The target is a bacterial type II toxin-antitoxin system RelE/ParE family toxin.

Target sequence: MKFELKFSVEADLQLEELEQSPDKKAVCKALHKALGYMETNLKHPSLNTHLYSRESGKNGEKVFESYAQNKTPGAYRIFWHYGPVAGAIFILSIVPHP

Starting nanobody, numbered sequentially along the chain: EVQVVESGGGLVQPGGSLRLSCAASGFTLPFSRIIIGWYRQAPGNQHERVAIIGANGSTSYPDSVKGRFTISRDNAKNTGYLQMNSLKSEDTAVYYCATYDPYDYDGDDPYWGQGTQVTVSS

The two are predicted to dock like this:
């Protein structure tokens, strides 16, 4: 099943900052790969997706966290929810793992 | 209710510096969650974004100002800043602060300040 990815203003900014950082090329490649899986195979095991109950989307949507694989400390987490448009997922934020 | 007020503009020679401030209040969200952007508009042109800073401190700049302009925020003072160095005549414009909800789709409804004039003249 394919999904259309939509990005929040915050997620767009976070991704733009990473793409402009020369020392983050490997992170960007991992993020693009993870986002590609989210579009084409959302259940891909490398995403390691879990429910994230501490936040909800703007309209109360359930939020999930997935991972961009990075072999170093501080691998990146992708927070997202389904919808609101059918067939879309909304990327809320993209942040390093503490 | 939401108020966004810019200050710190003025007349400066080429190569000079200015720091703009953006005081914001009246949001339902904590200021620390609000995205702050600086835009400019010269006569006859459309708005151009020159800096943006997110809730987690992520920043972005267009090539025209990268390395010369620095956006920052002081969440304790509910204030954003734009440090402008190595100013050029083409930086002459009215500078606007814009604030966004971080989870808005497309960023369609920012709150704008009234603008502050920056003039770079030899």
């Amino acid at each position: 099943m394919k999904f259309e990815l939509k990005f929040s203003v915050e997620a767009d900014l976070q991704l733009e900052e990473l793409e402009q950082s020369p020392d983050k090329k490997a992170v960007c490649k991992a993020l693009h790969k993870a986002l590609g899986y989210m579009e084409t195979n959302l259940k891909h095991p490398s995403l390691n997706t879990h429910l994230y109950s501490r936040e909800s989307g703007k309209n109360g949507e359930k939020v999930f966290e997935s991972y961009a694989q990075n072999k170093t400390p501080g691998a990146y987490r992708i927070f997202w929810h389904y919808g609101p448009v059918a067939g879309a997922i909304f990327i809320l934020s993209i942040v390093p793992h503490p | 209710e939401v108020q966004v007020v810019e200050s710190g503009g003025g007349l400066v020679q080429p190569g000079g510096s200015l720091r703009l401030s953006c005081a914001a209040s009246g949001f339902t969200l904590p200021f620390s969650r609000i995205i702050i952007g600086w835009y400019r508009q010269a006569p006859g042109n459309q708005h151009e974004r020159v800096a943006i800073i997110g809730a987690n401190g992520s920043t972005s700049y267009p090539d025209s100002v990268k390395g010369r302009f620095t956006i920052s925020r002081d969440n304790a003072k509910n204030t954003g800043y734009l440090q402008m160095n190595s100013l050029k005549s083409e930086d002459t414009a009215v500078y606007y602060c814009a604030t966004y909800d971080p989870y808005d789709y497309d960023g369609d409804d920012p709150y704008w300040g009234q603008g502050t004039q920056v003039t770079v003249s030899s």

Every structure here, and every verdict on whether a mutation strengthens, weakens or preserves binding, is computed rather than measured.

## Mutant 1: N56H and T59V

The binder's Asn56 and Thr59 sit in CDR2, with unknown contacts because the starting design cannot be placed reliably on the target. In terms of predicted binding, N56H with T59V is a step backward. The mutant's placement is also uncertain, so contacts offer no explanation. The starting design remains the incumbent, our best so far.

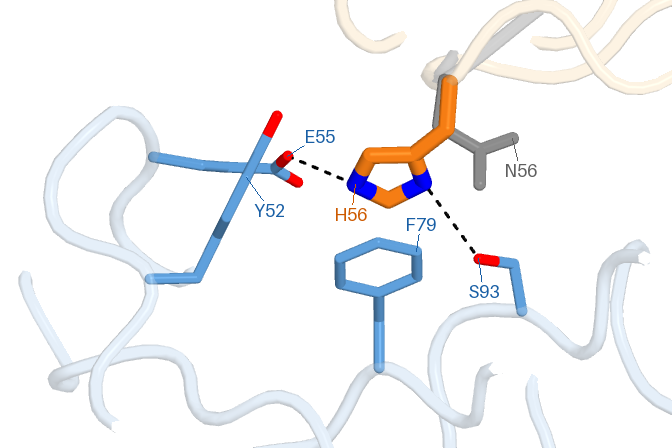
N56H near target Tyr52, Glu55, Phe79 and Ser93, with the old binder laid onto the new pose (old side chain gray, new orange, target residues blue). Only one of the repeated predictions is pictured each time, with dashes for its possible hydrogen bonds; a bond that most other predictions lack is treated as absent in the text.

## Mutant 2: I35R

I35R puts a positive charge at the binder's Ile35 in CDR1, whose partners are likewise unknown. The way I read the prediction, it is a loss for binding. No trustworthy pose emerges to say why, and Ile35 stays.

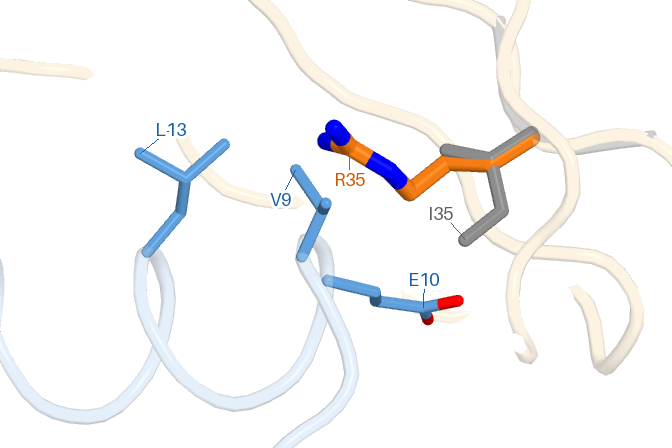
I35R near target Val9, Glu10 and Leu13, with the old binder laid onto the new pose.

## Mutant 3: S60T

Change: S60T, adding a methyl group to Ser60 in CDR2, which has no established contacts. Predicted hold on the target: looser. The complex is still too uncertain to interpret, and the incumbent stands.

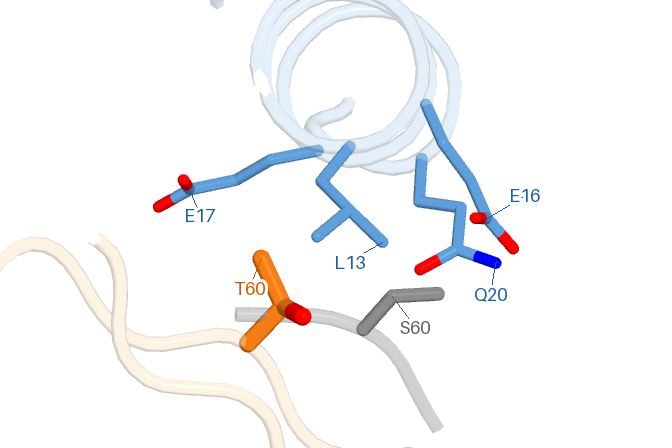
S60T beside target Leu13, Glu16, Glu17 and Gln20.

## Mutant 4: P102A

The binder's Pro102 lies in CDR3, again without known partners. Given P102A, predicted binding rises sharply, and this mutant becomes the incumbent. A credible pose appears, with Ala102 resting against target Glu10 and their backbones hydrogen bonded. Proline has no amide hydrogen and restricts the chain, so removing it plausibly lets CDR3 pair with the target's backbone.

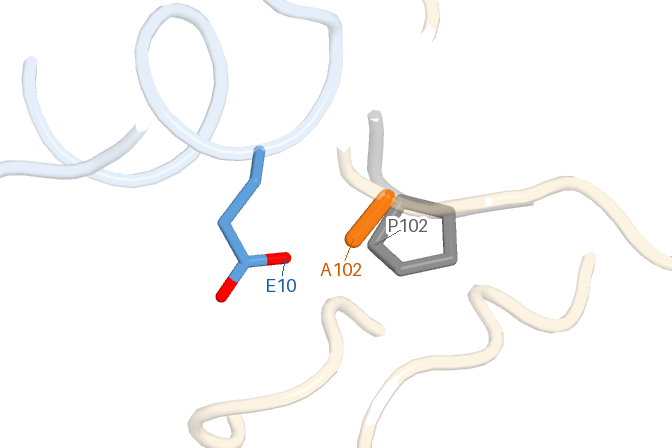
P102A beside target Glu10.

## Mutant 5: D104W

Asp104 in CDR3 lies against target Lys58, forming a salt bridge, and shares a backbone hydrogen bond with target Val9. In terms of computed binding, D104W is a step back from the incumbent and is dropped. Trp104 keeps only the backbone bond. Either the lost charge or the added bulk could be responsible.

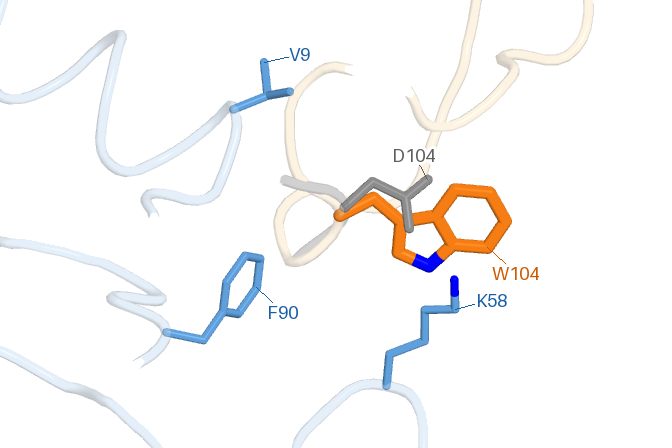
D104W among target Val9, Lys58 and Phe90.

## Mutant 6: S60V and Y103L

The binder's Ser60 hydrogen bonds to target Glu16, while Tyr103 in CDR3 hydrogen bonds to target Glu55 and touches Leu92. As I see it, S60V with Y103L is a predicted gain, and both carry forward.

Val60 nestles against the target helix at Leu13, Glu16 and Glu17, whereas Leu103 only grazes target Ser8, Lys58, Phe90 and Leu92. Elsewhere, binder Arg49 gains a salt bridge to target Glu16, Tyr61 a backbone hydrogen bond to target Gln20, and Tyr100 contact with target Val9. Binder Asp108 loses its bridge to target Lys58. Better packing along the helix may explain the gain, but neither mutation is tested alone.

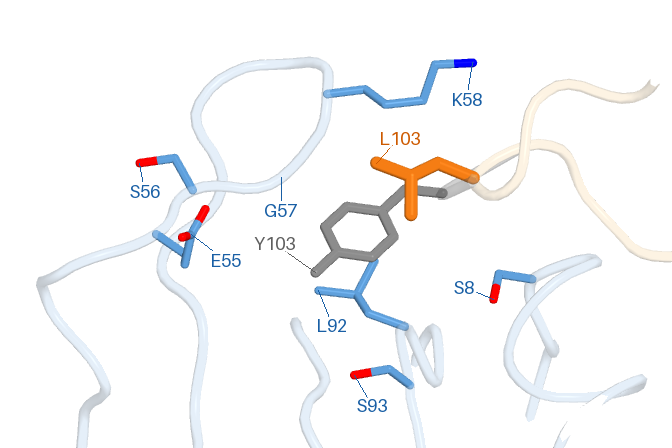
Y103L with nearby target residues including Ser8, Glu55, Lys58 and Leu92.

## Mutant 7: D104S

Change: D104S, removing the binder carboxylate that pairs with target Lys58. Expected hold: neither tighter nor looser, so Asp104 stays. Ser104 loses the salt bridge but keeps the backbone bond to target Val9. The bridge thus seems dispensable, pointing to bulk as tryptophan's problem.

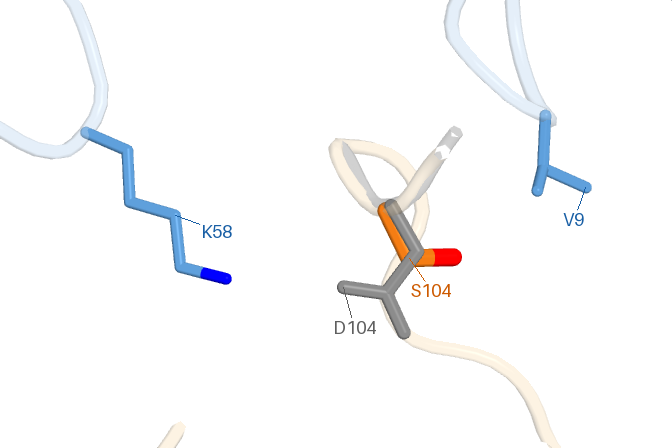
D104S beside target Val9 and Lys58.

## Mutant 8: Y105E

Tyr105 in CDR3 leans on Lys6 and Phe90 in the target's strands. With Y105E, modelled binding rises, giving a new incumbent. Glu105 keeps both contacts and adds a salt bridge to Lys6. Its methylene groups probably preserve some packing while its charge complements the lysine.

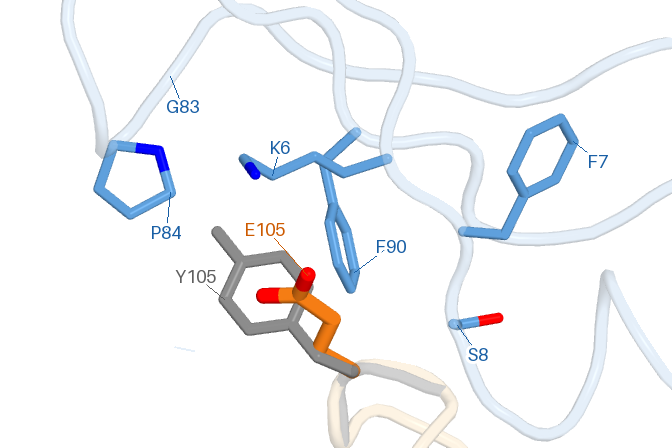
Y105E with nearby target residues including Lys6, Phe7, Ser8 and Phe90.

## Mutant 9: D104S

D104S returns, now next to Glu105, with binder Asp104 still bridging to target Lys58. For predicted binding, it is neither a gain nor a loss, and the incumbent stands. Again the bridge goes while the backbone bond to target Val9 survives, supporting our earlier reading.

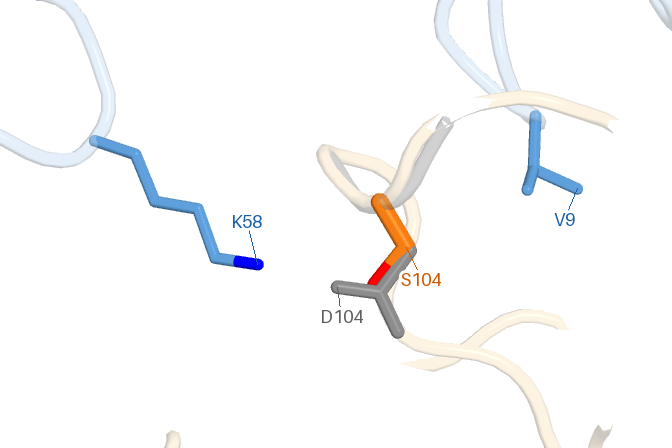
D104S with target Val9 and Lys58.

## Mutant 10: Y100V

Tyr100 in CDR3 contacts target Val9. To my eye, Y100V is a non-event for computed binding, and it is not kept. Val100 still reaches Val9, and binder Ala102 picks up packing against target Glu10. The aromatic ring appears unnecessary here.

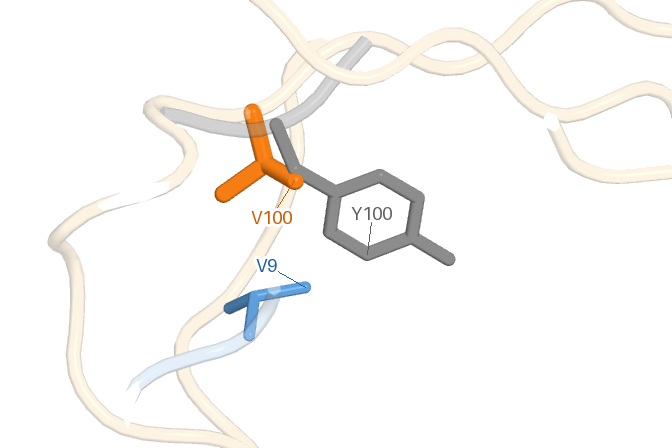
Y100V beside target Val9.

## Mutant 11: A55W and D104W

Change: A55W with D104W. Ala55 in CDR2 makes a backbone hydrogen bond to target Glu10, and binder Asp104 engages target Val9 and Lys58. Predicted hold: far looser, so both mutations are discarded. The binder no longer settles into a reliable pose. Two large rings may crowd the interface, though we cannot apportion the damage.

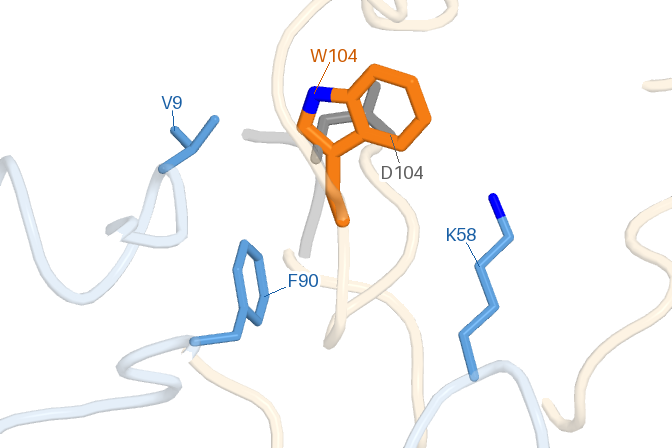
D104W near target Val9, Lys58 and Phe90.

## Mutant 12: D106M

Asp106 in CDR3 pairs its backbone with that of target Phe7, but sits against target Asp12, another negative charge. Given D106M, expected binding stays level, and the incumbent remains. Met106 keeps the backbone bond and the packing without the like charge. Relieving that repulsion is apparently not enough, at least with methionine.

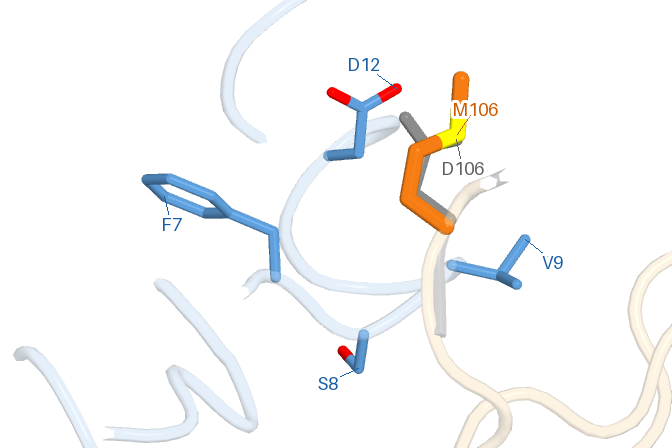
D106M alongside target Phe7, Ser8, Val9 and Asp12.

## Mutant 13: V60K and D104Y

Binder Val60 covers target Leu13, Glu16 and Glu17, and binder Asp104 holds target Val9 and Lys58. In terms of modelled binding, V60K with D104Y is a large step backward, and neither is kept. No dependable pose remains. Lysine might suit the glutamates yet cover Leu13 poorly, and tyrosine may be too bulky, but these are guesses.

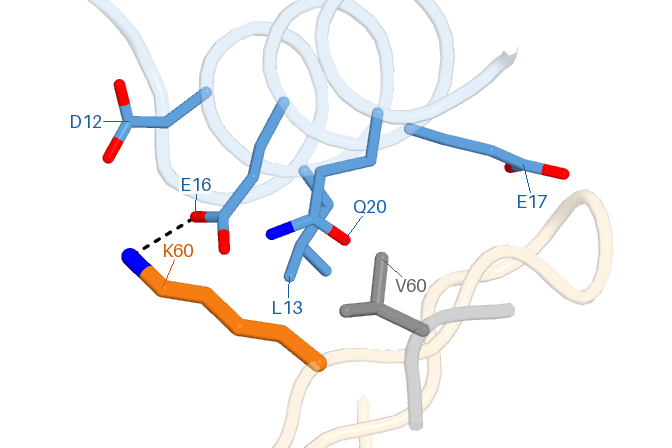
V60K near target Asp12, Leu13, Glu16, Glu17 and Gln20.

## Mutant 14: I35V and D106S

The binder's Ile35 touches target Val9 and Glu10, and its Asp106 still faces target Asp12. I read I35V with D106S as a gain for predicted binding, and this mutant becomes the incumbent. Val35 touches only Val9. Ser106 keeps the backbone bond to target Phe7 and the packing against Asp12, to which it now hydrogen bonds. Replacing repulsion with a hydrogen bond is a plausible reason, although I35V may contribute.

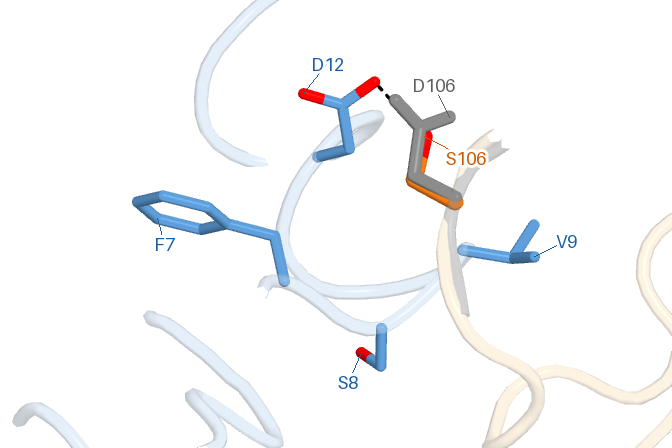
D106S alongside target Phe7, Ser8, Val9 and Asp12.

## Mutant 15: V60I and L103R

Change: V60I with L103R, where binder Val60 meets target Leu13, Glu16 and Glu17, and binder Leu103 now rests on target Lys58. Computed hold: looser, so the incumbent stands.

Ile60 additionally reaches target Gln20, and Arg103 hydrogen bonds to the backbone of target Ser56 while touching Lys58. Binder Ser58 loses contact with target Gln14, and binder Arg33 is no longer near Lys58. Arginine against lysine may be unfavorable, or isoleucine may displace CDR2. New contacts need not mean a better design.

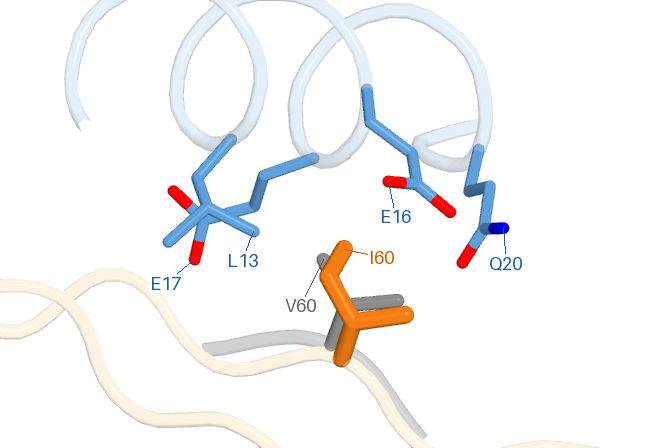
V60I beside target Leu13, Glu16, Glu17 and Gln20.

## Mutant 16: D104I and S106G

The side chains of binder Asp104 and Ser106 engage target Lys58 and Asp12, respectively. Given D104I and S106G, predicted binding drops, and neither carries forward. Both backbone bonds persist, and Ile104 adds packing against target Val9, but those side-chain interactions vanish. Binder Arg33 again ends up away from Lys58. Since the salt bridge seems dispensable, likelier causes are the lost Asp12 contact, glycine's flexibility or isoleucine's branched bulk.

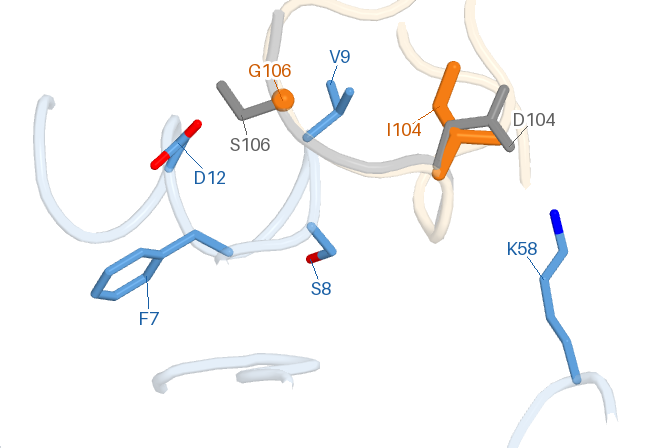
D104I and S106G with target Phe7, Ser8, Val9, Asp12 and Lys58.

## What the target wants

The best design is mutant 14, carrying I35V, S60V, P102A, Y103L, Y105E and D106S. It has a confidently modelled interface and is predicted to bind far better than the start.

Final sequence: EVQVVESGGGLVQPGGSLRLSCAASGFTLPFSRIVIGWYRQAPGNQHERVAIIGANGSTVYPDSVKGRFTISRDNAKNTGYLQMNSLKSEDTAVYYCATYDALDESGDDPYWGQGTQVTVSS

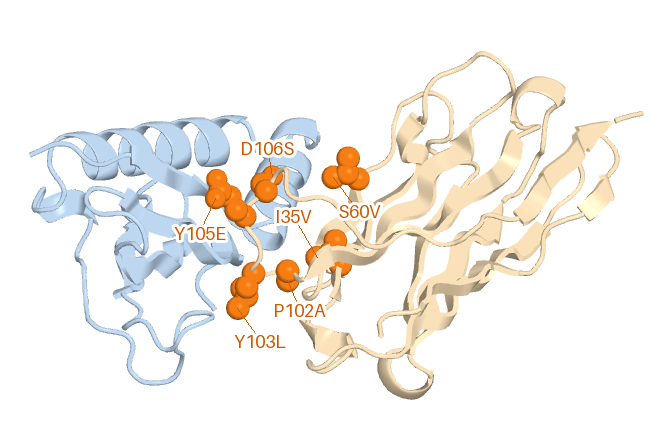
The final complex, with the target pale blue, the binder pale orange and side chains that differ from the start as orange spheres.

Above all, the predictions favor a CDR3 that pairs backbone to backbone with target Phe7, Val9 and Glu10, through binder positions 102, 104 and 106. Alanine in place of proline at 102 gives the clearest single gain. Position 104 suits a small polar residue, either aspartate or serine. Glutamate is favored at 105, beside target Lys6 and Phe90, although the final model retains its packing without the salt bridge. Serine at 106 complements target Asp12, but its benefit is seen only together with I35V.

The predictions also favor modest nonpolar side chains: valine at 60 against target Leu13, valine at 35 against target Val9, and leucine at 103 against target Lys58, each adopted as part of a pair. Position 100 accepts tyrosine or valine. Among unchanged binder residues, Ile52 covers target Leu13, Ala55 and Asn56 hydrogen bond to target Glu10, and Ser58 and Thr59 do so to target Glu17. Binder Arg49 and Asp101 form salt bridges with target Glu16 and Lys58, respectively.

The models argue against proline at 102 and large aromatics at 104. With less certainty, because the evidence comes from paired mutations or unreliable poses, they also disfavor positive charges at 35, 60 and 103, tryptophan at 55 and glycine at 106.